# Antibody substitutions against a DsrE family protein

The target was a DsrE family protein from Thermoplasmatales: MADKALVIISSGEEAREKALTGIMYAVNAVKYKWLDDVRIIFFGPSEKLILSDDDEIRGNIEVIQKAGIIPTACAAIARDEGIEPKLIEMGIKVEYVGSIISSLIKEGYAVLTF

The starting antibody Fv, numbered sequentially along each chain, was: VH: QVQLQESGPGLVKPSETLSLTCTVSGGSNPFGTFFWGWIRQPPGKGLEWIGSIYNMRVPLYNPSLKSRVTISVDTSKNQFSLKMNSMTAADTAVYYCARKRHYVDYDDSDSSAEYFDYWGQGTLVTVSS VL: QSALTQPPSVSGAPGQRVAISCTGSSANIGSLDDIHWYQQLPRTAPKLLIYGNDKRASGVPDRFSGSQSGTSASLVITGLQPEDEADYFCQSYHHVNEVQVFGTGTKVTVL

Folding the sequences together gives this model.
């Protein structure tokens, strides 16, 4: 039985509300103790979305962090887009996420994609 | 060259709170993009990670200590601090502060690392009545 | 129980080669990041020797080298010197549990 979730946020500007819905679920799941653990990975166009000059996006990243979640972004996309320094400045950890995602699946995390 | 120095009491009574401060000096922007951690070592024993603070915002703690540990940062003083409640004799140890680095090797695409590149000299904390 | 196990001690004569293993438990091995190594001389703080499995920290002599294969990492000291007598710890990050893990430690004795 999965009592832990991995929330993968892929949607970018083209589906902003979908990305925000995923963030809201992750934060609320921790805040209201719906789950034992929640992880957030930004994997795709969302990596640029979270860098947008937008008060709502910056506010949601701060809410994630105050909930005790370290948001993570894909290193390969960060390199290809030249955005790694900006992600780090926002407090977003940059990793090769394929092995992390796979390890979390093996540990029984339920995966939700947005 | 970055230097770290622990300060605080060497003796703490059982059930009381330990408060330690790490002062960081050297370098042009010591708290910029770095992580900071606390590690302890009971006499004659191995190293135990207590916790770290990521980019001055998100602390992570050793689950076995989480309920009684707080790590905080004071950037105006170039300091980060450890508070540990409810001290017992089992908490007697040398306490180290350290700088943590995060590394992703883009040329060797499956390598990443978190390690402690600079350590303070350590401070012995004894828990005794 | 530590997720990283090292032999309690190893020894060698001056000039010889010693190797220290650092082995992840089967339950944890797929969740650990690269292995790093620290030297701790008597009554001093640990000092970084090797990071990222095989990269020497600044100022570390060539006689120290690291490697990783499968479930195990190794620190090798060639041309063993009396000043190499110390405790050696490996360390990794467990990305599932989000914890720093130190190995059990190895005392190197120079005969």
């Amino acid at each position: 039985m999965a009592d832990k979730a991995l929330v993968i946020i892929s949607s970018g500007e083209e589906a902003r509300e979908k990305a925000l819905t995923g963030i809201m679920y992750a934060v609320n799941a921790v805040k209201y103790k719906w789950l034992d653990d929640v992880r957030i990975i930004f994997f795709g166009p969302s990596e640029k979305l979270i860098l947008s000059d937008d008060d709502e996006i910056r506010g949601n990243i701060e809410v994630i962090q105050k909930a005790g979640i370290i948001p993570t972004a894909c290193a390969a996309i960060a390199r290809d887009e030249g955005i790694e320094p900006k992600l780090i400045e926002m407090g977003i950890k940059v990793e090769y996420v394929g092995s992390i995602i796979s390890s979390l699946i093996k540990e029984g995390y339920a995966v939700l994609t947005f | 060259q970055v230097q770290l120095q622990e300060s605080g009491p060497g003796l703490v009574k059982p059930s009381e709170t330990l408060s330690l401060t790490c002062t960081v000096s050297g370098g042009s922007n010591p708290f910029g993009t770095f992580f900071w951690g606390w590690i302890r070592q009971p006499p004659g024993k191995g190293l135990e990670w207590i916790g770290s603070i990521y980019n001055m915002r998100v602390p992570l703690y050793n689950p076995s200590l989480k309920s009684r540990v707080t790590i905080s940062v004071d950037t105006s003083k170039n300091q980060f601090s450890l508070k540990m409640n409810s001290m017992t004799a089992a908490d007697t140890a040398v306490y180290y502060c350290a700088r943590k680095r995060h590394y992703v090797d883009y040329d060797d695409s499956d390598s990443s690392a978190e390690y402690f590149d600079y350590w303070g000299q350590g401070t012995l904390v004894t828990v005794s009545s | 129980q530590s997720a990283l196990t090292q032999p309690p001690s190893v020894s060698g004569a001056p000039g010889q080669r010693v190797a220290i293993s650092c082995t992840g438990s089967s339950a944890n091995i797929g969740s650990l990041d690269d292995i790093h190594w620290y030297q701790q001389l008597p009554r001093t703080a640990p000092k970084l020797l090797i990071y990222g499995n095989d990269k020497r920290a600044s100022g570390v002599p060539d006689r120290f080298s690291g490697s990783q294969s499968g479930t195990s990492a190794s620190l090798v000291i060639t041309g063993l010197q009396p000043e190499d007598e110390a405790d050696y710890f490996c360390q990794s990050y467990h990305h599932v549990n989000e914890v720093q893990v130190f190995g059990t430690g190895t005392k190197v004795t120079v005969l």

Nothing here was measured in a laboratory: all structures and binding effects are computational predictions.

## Trial 1: heavy P59A + Y103T + D110K

With heavy P59A + Y103T + D110K, computed binding went up relative to the starting design. In CDR-H3, D110 had only grazed target Y96, whereas lysine lay against it, as a long side chain can against an aromatic ring. Heavy positions 59 and 103 had no lasting target contact before or after, although heavy R57 and V58 gained contacts with target Q65 and I69, respectively.

No single substitution could be credited. All three were kept in the parent sequence, the best design so far and the basis for the next trial.

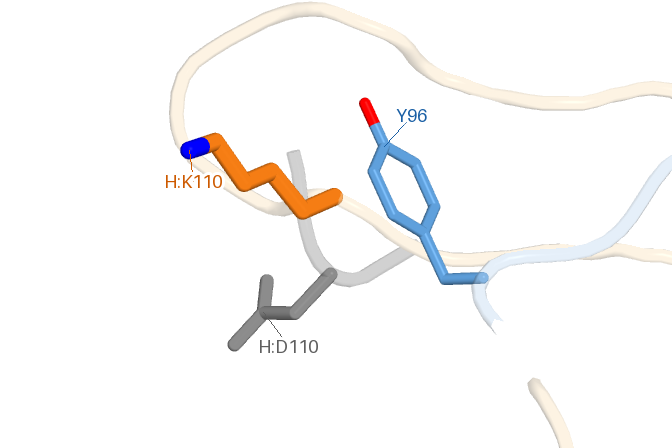
Heavy D110K beside target Y96, with the old side chain in gray, the new one in orange and target residues in blue. Only one of the repeated predictions is pictured each time, with dashes for its possible hydrogen bonds; the text follows the consensus of the predictions, so the two can differ.

## Trial 2: heavy E114H

Heavy E114H, also in CDR-H3, made the modelled interaction stronger. The glutamate had formed a salt bridge with target K93, but it also sat near the negative charge of target E95. Histidine stayed in contact with K93 and hydrogen-bonded to E95.

Trading repulsion for a hydrogen bond probably outweighed the lost salt bridge, though contacts also shifted in CDR-H1 and CDR-H2. H114 joined the parent sequence.

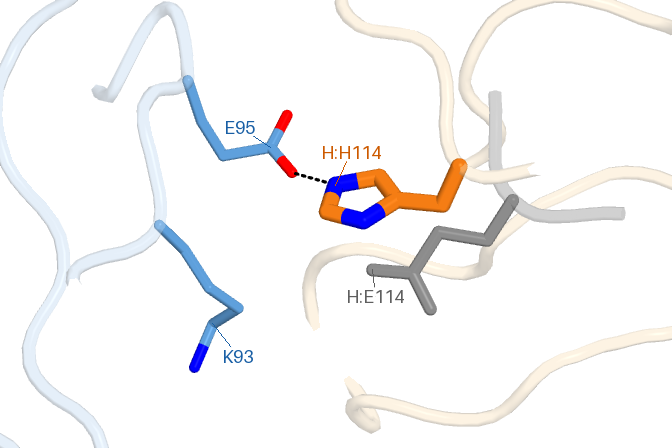
Heavy E114H with target K93 and E95.

## Trial 3: heavy Y106Q + light V96E

The variant with heavy Y106Q + light V96E scored far below the parent sequence in predicted binding. In CDR-H3, Y106 had rested against target A75, R79 and E84 and hydrogen-bonded to E84. In CDR-L3, V96 had touched target S103 and bonded through its backbone to R39.

The variant could not be placed reliably on the target, so its new contacts were unknown. Losing an aromatic surface or charging a nonpolar position could each have been costly. Neither substitution was kept.

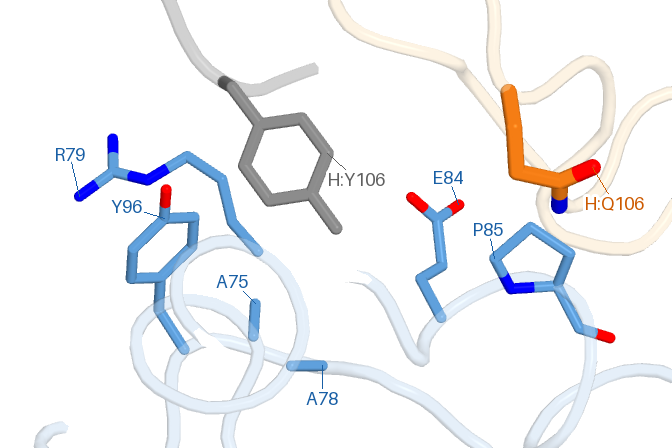
Heavy Y106Q laid onto the parent sequence's pose, near target A75, R79, E84 and Y96.

## Trial 4: heavy H114Q + light G30F

Computed binding went down sharply with heavy H114Q + light G30F. Glutamine merely brushed target E95, giving up the histidine's hydrogen bond and its contact with K93. In CDR-L1, G30 had made only glancing contact with target S99, while F30 formed a backbone hydrogen bond to S103.

Glutamine is uncharged, so avoiding repulsion at heavy 114 may not be enough without the histidine's contacts. The added bulk at light 30 could also have been responsible. The parent sequence stayed as it was.

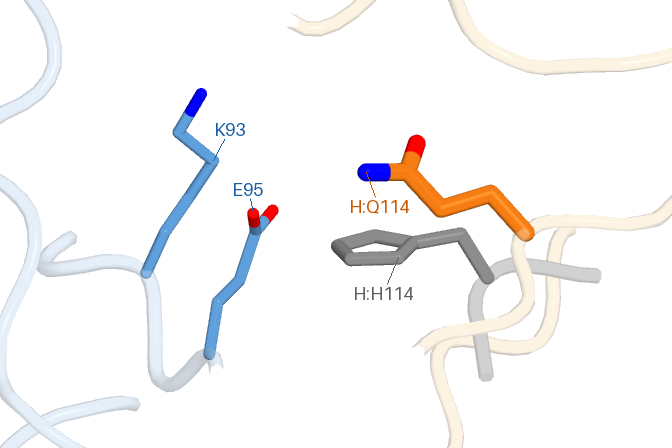
Heavy H114Q beside target K93 and E95.

## Trial 5: heavy G32K + S112N

Heavy G32K + S112N scored above the parent sequence in predicted binding. In CDR-H3, S112 had hydrogen-bonded to target E95 and the backbone of V94. Asparagine instead lay along E95 and bonded to the backbone of Y96, a partner well suited to its amide. In CDR-H1, K32 just reached target I88, where glycine had made no regular contact.

Nearby, heavy F35 moved from target I88 to I70 and K93, so the gain may have come partly from a resettled interface. Both substitutions were carried forward.

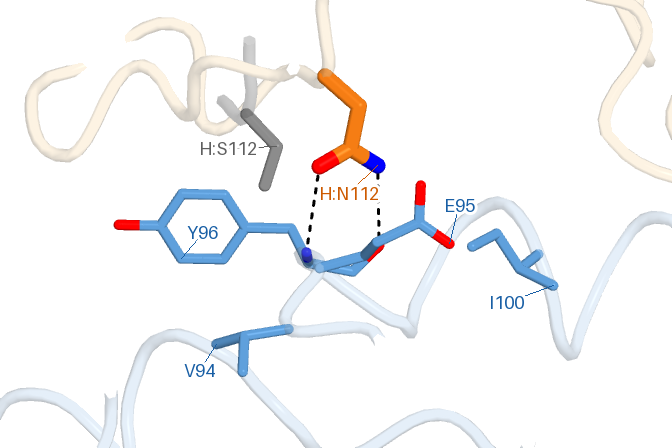
Heavy S112N with target V94, E95, Y96 and I100.

## Trial 6: heavy H114E + light S31G + E98Y

The modelled interaction became much weaker with heavy H114E + light S31G + E98Y. Glutamate at heavy 114 restored both the salt bridge to target K93 and the repulsion with E95. Light G31 lost the serine's faint contact with target S103.

In CDR-L3, E98 had formed salt bridges with target R39 and K93. Tyrosine hydrogen-bonded to R39 and T72 and spread across I70, K93 and E95, but it lacked a charge to complement the basic residues. Poorer charge matching at heavy 114 and light 98 was a plausible cause, and the variant was dropped.

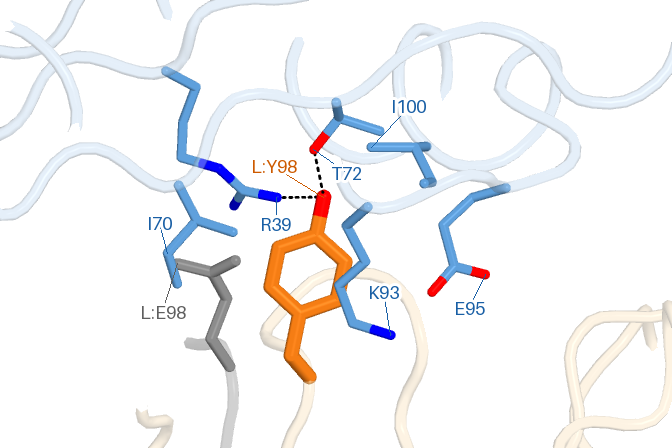
Light E98Y among target R39, I70, T72, K93 and E95.

## Trial 7: heavy V58Y + light E98N

Heavy V58Y + light E98N sent computed binding steeply down. In CDR-H2, V58 had fitted against target Q65, G68 and I70. Tyrosine added a hydrogen bond to Q65 and reached P71 but left G68, while heavy F35 and Y54 both lost contact with I70. The larger ring may have crowded its neighbors.

Light N98 hardly reached target R39 and made neither of the glutamate's salt bridges, again suggesting that the negative charge was useful. The parent sequence was retained.

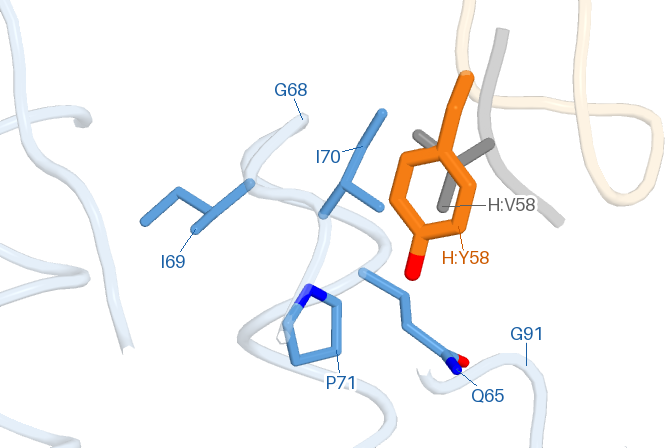
Heavy V58Y near target Q65, G68, I70 and P71.

## Trial 8: heavy Y106R + N112L + light S31E

Combining heavy Y106R + N112L + light S31E made the modelled interaction far weaker. R106 formed a salt bridge with target E84 and a backbone hydrogen bond to R79, but lost the tyrosine's contacts with A75 and Y96. L112 touched target E95 and Y96, though its nonpolar side chain could not replace asparagine's bond to the Y96 backbone. Light E31 turned a marginal contact with target S103 into a hydrogen bond.

The new polar interactions apparently did not make up for the losses. None of these substitutions was kept.

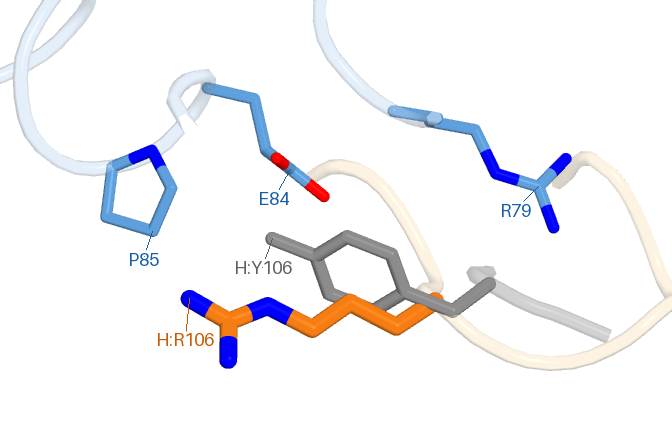
Heavy Y106R near target R79, E84 and P85, with the earlier binder laid onto the new pose.

## Trial 9: heavy Y54L + N55R + V58Q

Predicted binding for heavy Y54L + N55R + V58Q, all in CDR-H2, scored well below that of the parent sequence. Y54 had covered target I70, G91, I92 and K93 and hydrogen-bonded to the I92 backbone, whereas leucine touched only G91. N55 had bonded to the backbone of target I88 and E89, but arginine found no stable partner. Q58 kept target Q65 and I70 while losing G68.

Exposed backbone favors precisely placed polar groups, which probably made Y54 and N55 hard to replace. The variant was set aside.

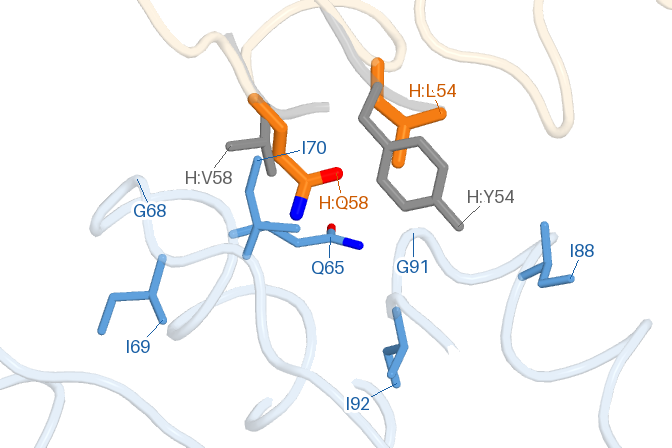
Heavy V58Q and Y54L with target Q65, G68, I70, G91 and I92.

## Trial 10: heavy Y54R + Y106D

A large drop in computed binding followed heavy Y54R + Y106D. R54 preserved the hydrogen bond to the target I92 backbone, but lay against I88 instead of the tyrosine's broad patch. D106 touched and hydrogen-bonded to target Y96, abandoning A75, R79 and E84.

Both positions still made hydrogen bonds, which suggested that the surface covered by one or both rings mattered too. The parent sequence kept its tyrosines.

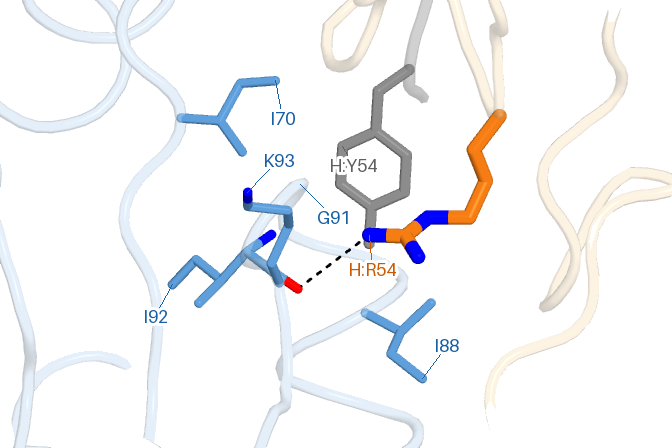
Heavy Y54R beside target I70, I88, G91, I92 and K93.

## Trial 11: light V96Y

Light V96Y alone weakened the modelled interaction. Valine had nestled against S103, L104 and E107 on a target helix. Tyrosine retained the backbone hydrogen bond to R39, but of those helix residues it touched only E107. Light G30 and H95 also lost their hydrogen bonds to S103.

A compact, nonpolar side chain seemed to let the light chain sit closer to this helix. V96 stayed.

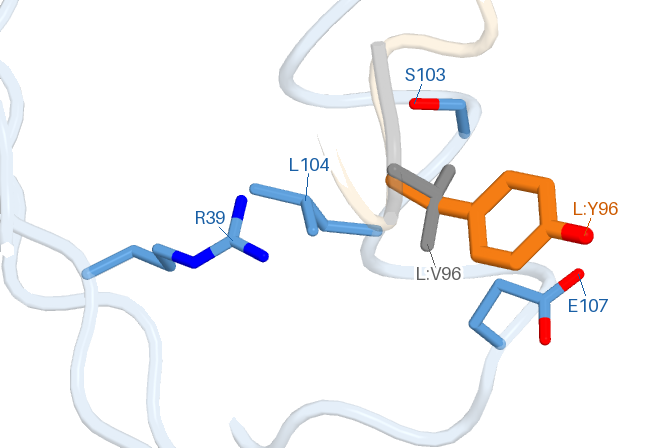
Light V96Y with target R39, S103, L104 and E107.

## Trial 12: heavy L60Q + K110G

Computed binding went up with heavy L60Q + K110G. In CDR-H2, glutamine maintained the leucine's contact with target I70 and added a hydrogen bond to the G68 backbone. G110 only skimmed target Y96, so the lysine's contact from trial 1 was dispensable in this setting.

The new hydrogen bond was an appealing explanation, but glycine could also have let CDR-H3 relax. Both substitutions entered the parent sequence.

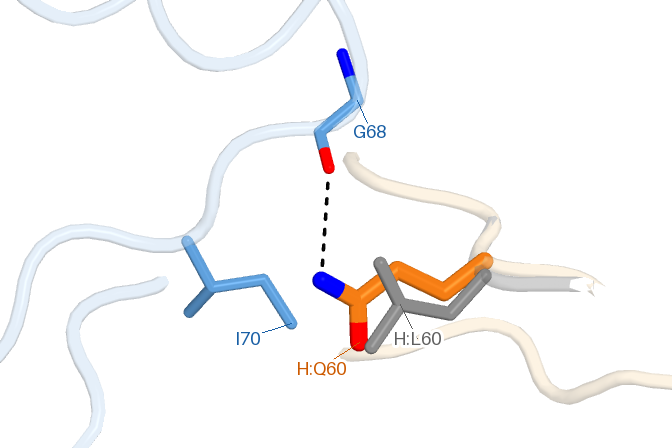
Heavy L60Q beside target G68 and I70.

## Trial 13: heavy Y54V + R57H

With heavy Y54V + R57H, the modelled interaction got markedly weaker. Valine still touched target I70 and G91, but lost I92, K93 and the hydrogen bond to the I92 backbone. R57 had stretched across target Q65 and M90 and bonded to the E89 backbone, while histidine made no persistent contact.

Both replacements were shorter and probably lacked the necessary reach. Neither was adopted.

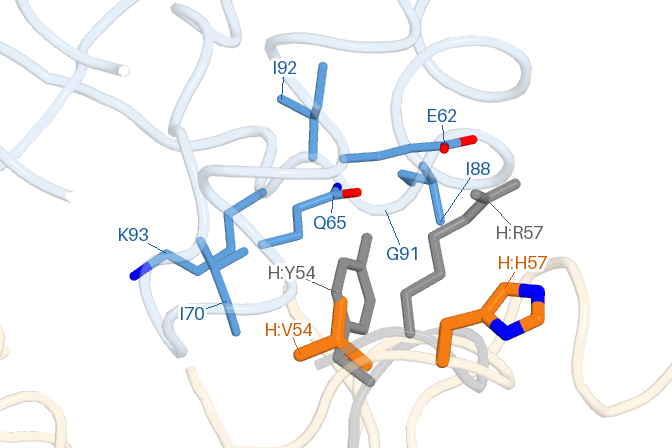
Heavy Y54V and R57H near target Q65, I70, G91, I92 and K93.

## Trial 14: heavy S111I + light G30T

Heavy S111I + light G30T scored below the parent sequence in predicted binding. At heavy 111, serine and isoleucine alike made only slight contact with target Y96. Light T30 lost the glycine's backbone hydrogen bond to target S103, and heavy R57 lost contact with Q65.

These losses may have contributed, but F30 had made that hydrogen bond in trial 4 without rescuing its variant, so the cause remained uncertain. The parent sequence was unchanged.

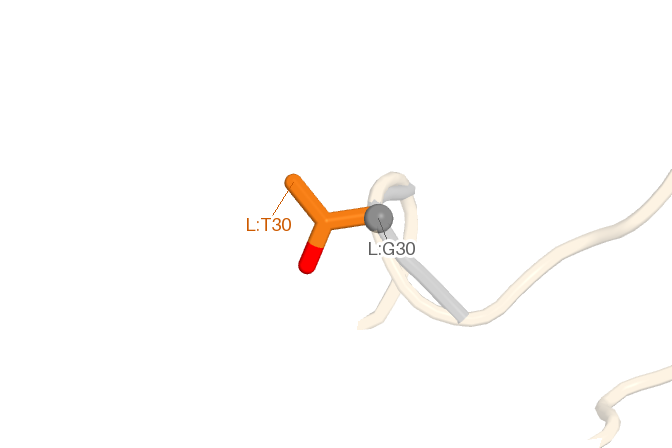
Light G30T, with no target residue near enough to be drawn.

## The final design

The best design came from trial 12 and scored far above the start in predicted binding, with a confidently modelled interface. It carried heavy G32K + P59A + L60Q + Y103T + D110G + S112N + E114H and the original light chain.

Its sequence was: VH: QVQLQESGPGLVKPSETLSLTCTVSGGSNPFKTFFWGWIRQPPGKGLEWIGSIYNMRVAQYNPSLKSRVTISVDTSKNQFSLKMNSMTAADTAVYYCARKRHTVDYDDSGSNAHYFDYWGQGTLVTVSS VL: QSALTQPPSVSGAPGQRVAISCTGSSANIGSLDDIHWYQQLPRTAPKLLIYGNDKRASGVPDRFSGSQSGTSASLVITGLQPEDEADYFCQSYHHVNEVQVFGTGTKVTVL

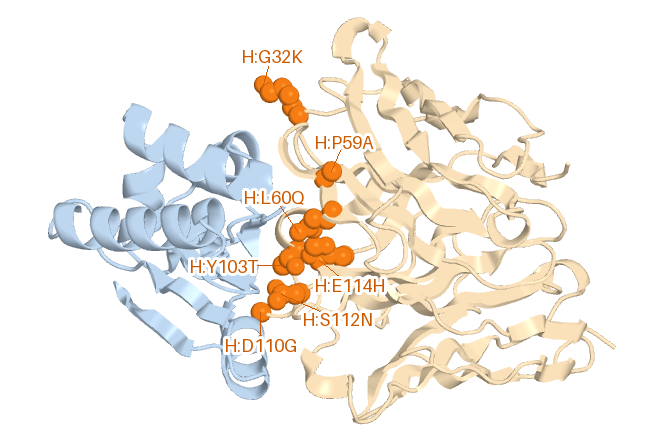
The whole final complex, with the target in pale blue, the binder in pale orange and side chains that differ from the start as orange spheres.

## What this target wants from a binder

Around target I70 and I88 to K93, the predictions favored broad contact combined with hydrogen bonds to exposed backbone. That meant aromatic heavy F35 and Y54, short polar N55, long R57, compact V58 and an amide at position 60.

Along target K93 to Y96, they favored polar partners in CDR-H3. Heavy H102 and N112 bonded to the backbone, T103 and H114 bonded to E95, and nonpolar V104 touched E84, I88 and V94. In the light chain, they favored acidic E98 for target R39 and K93, with G30, H95 and a small nonpolar V96 against the helix bearing S103.

The predictions argued against an acid at heavy 114, a bulky ring at light 96, neutralizing light E98, and replacing heavy Y54 or Y106. The case for Y106 was less direct, since it was not among the final design's contacts. Only heavy E114H and light V96Y were tested alone, so the other preferences were inferred from contacts and combined substitutions.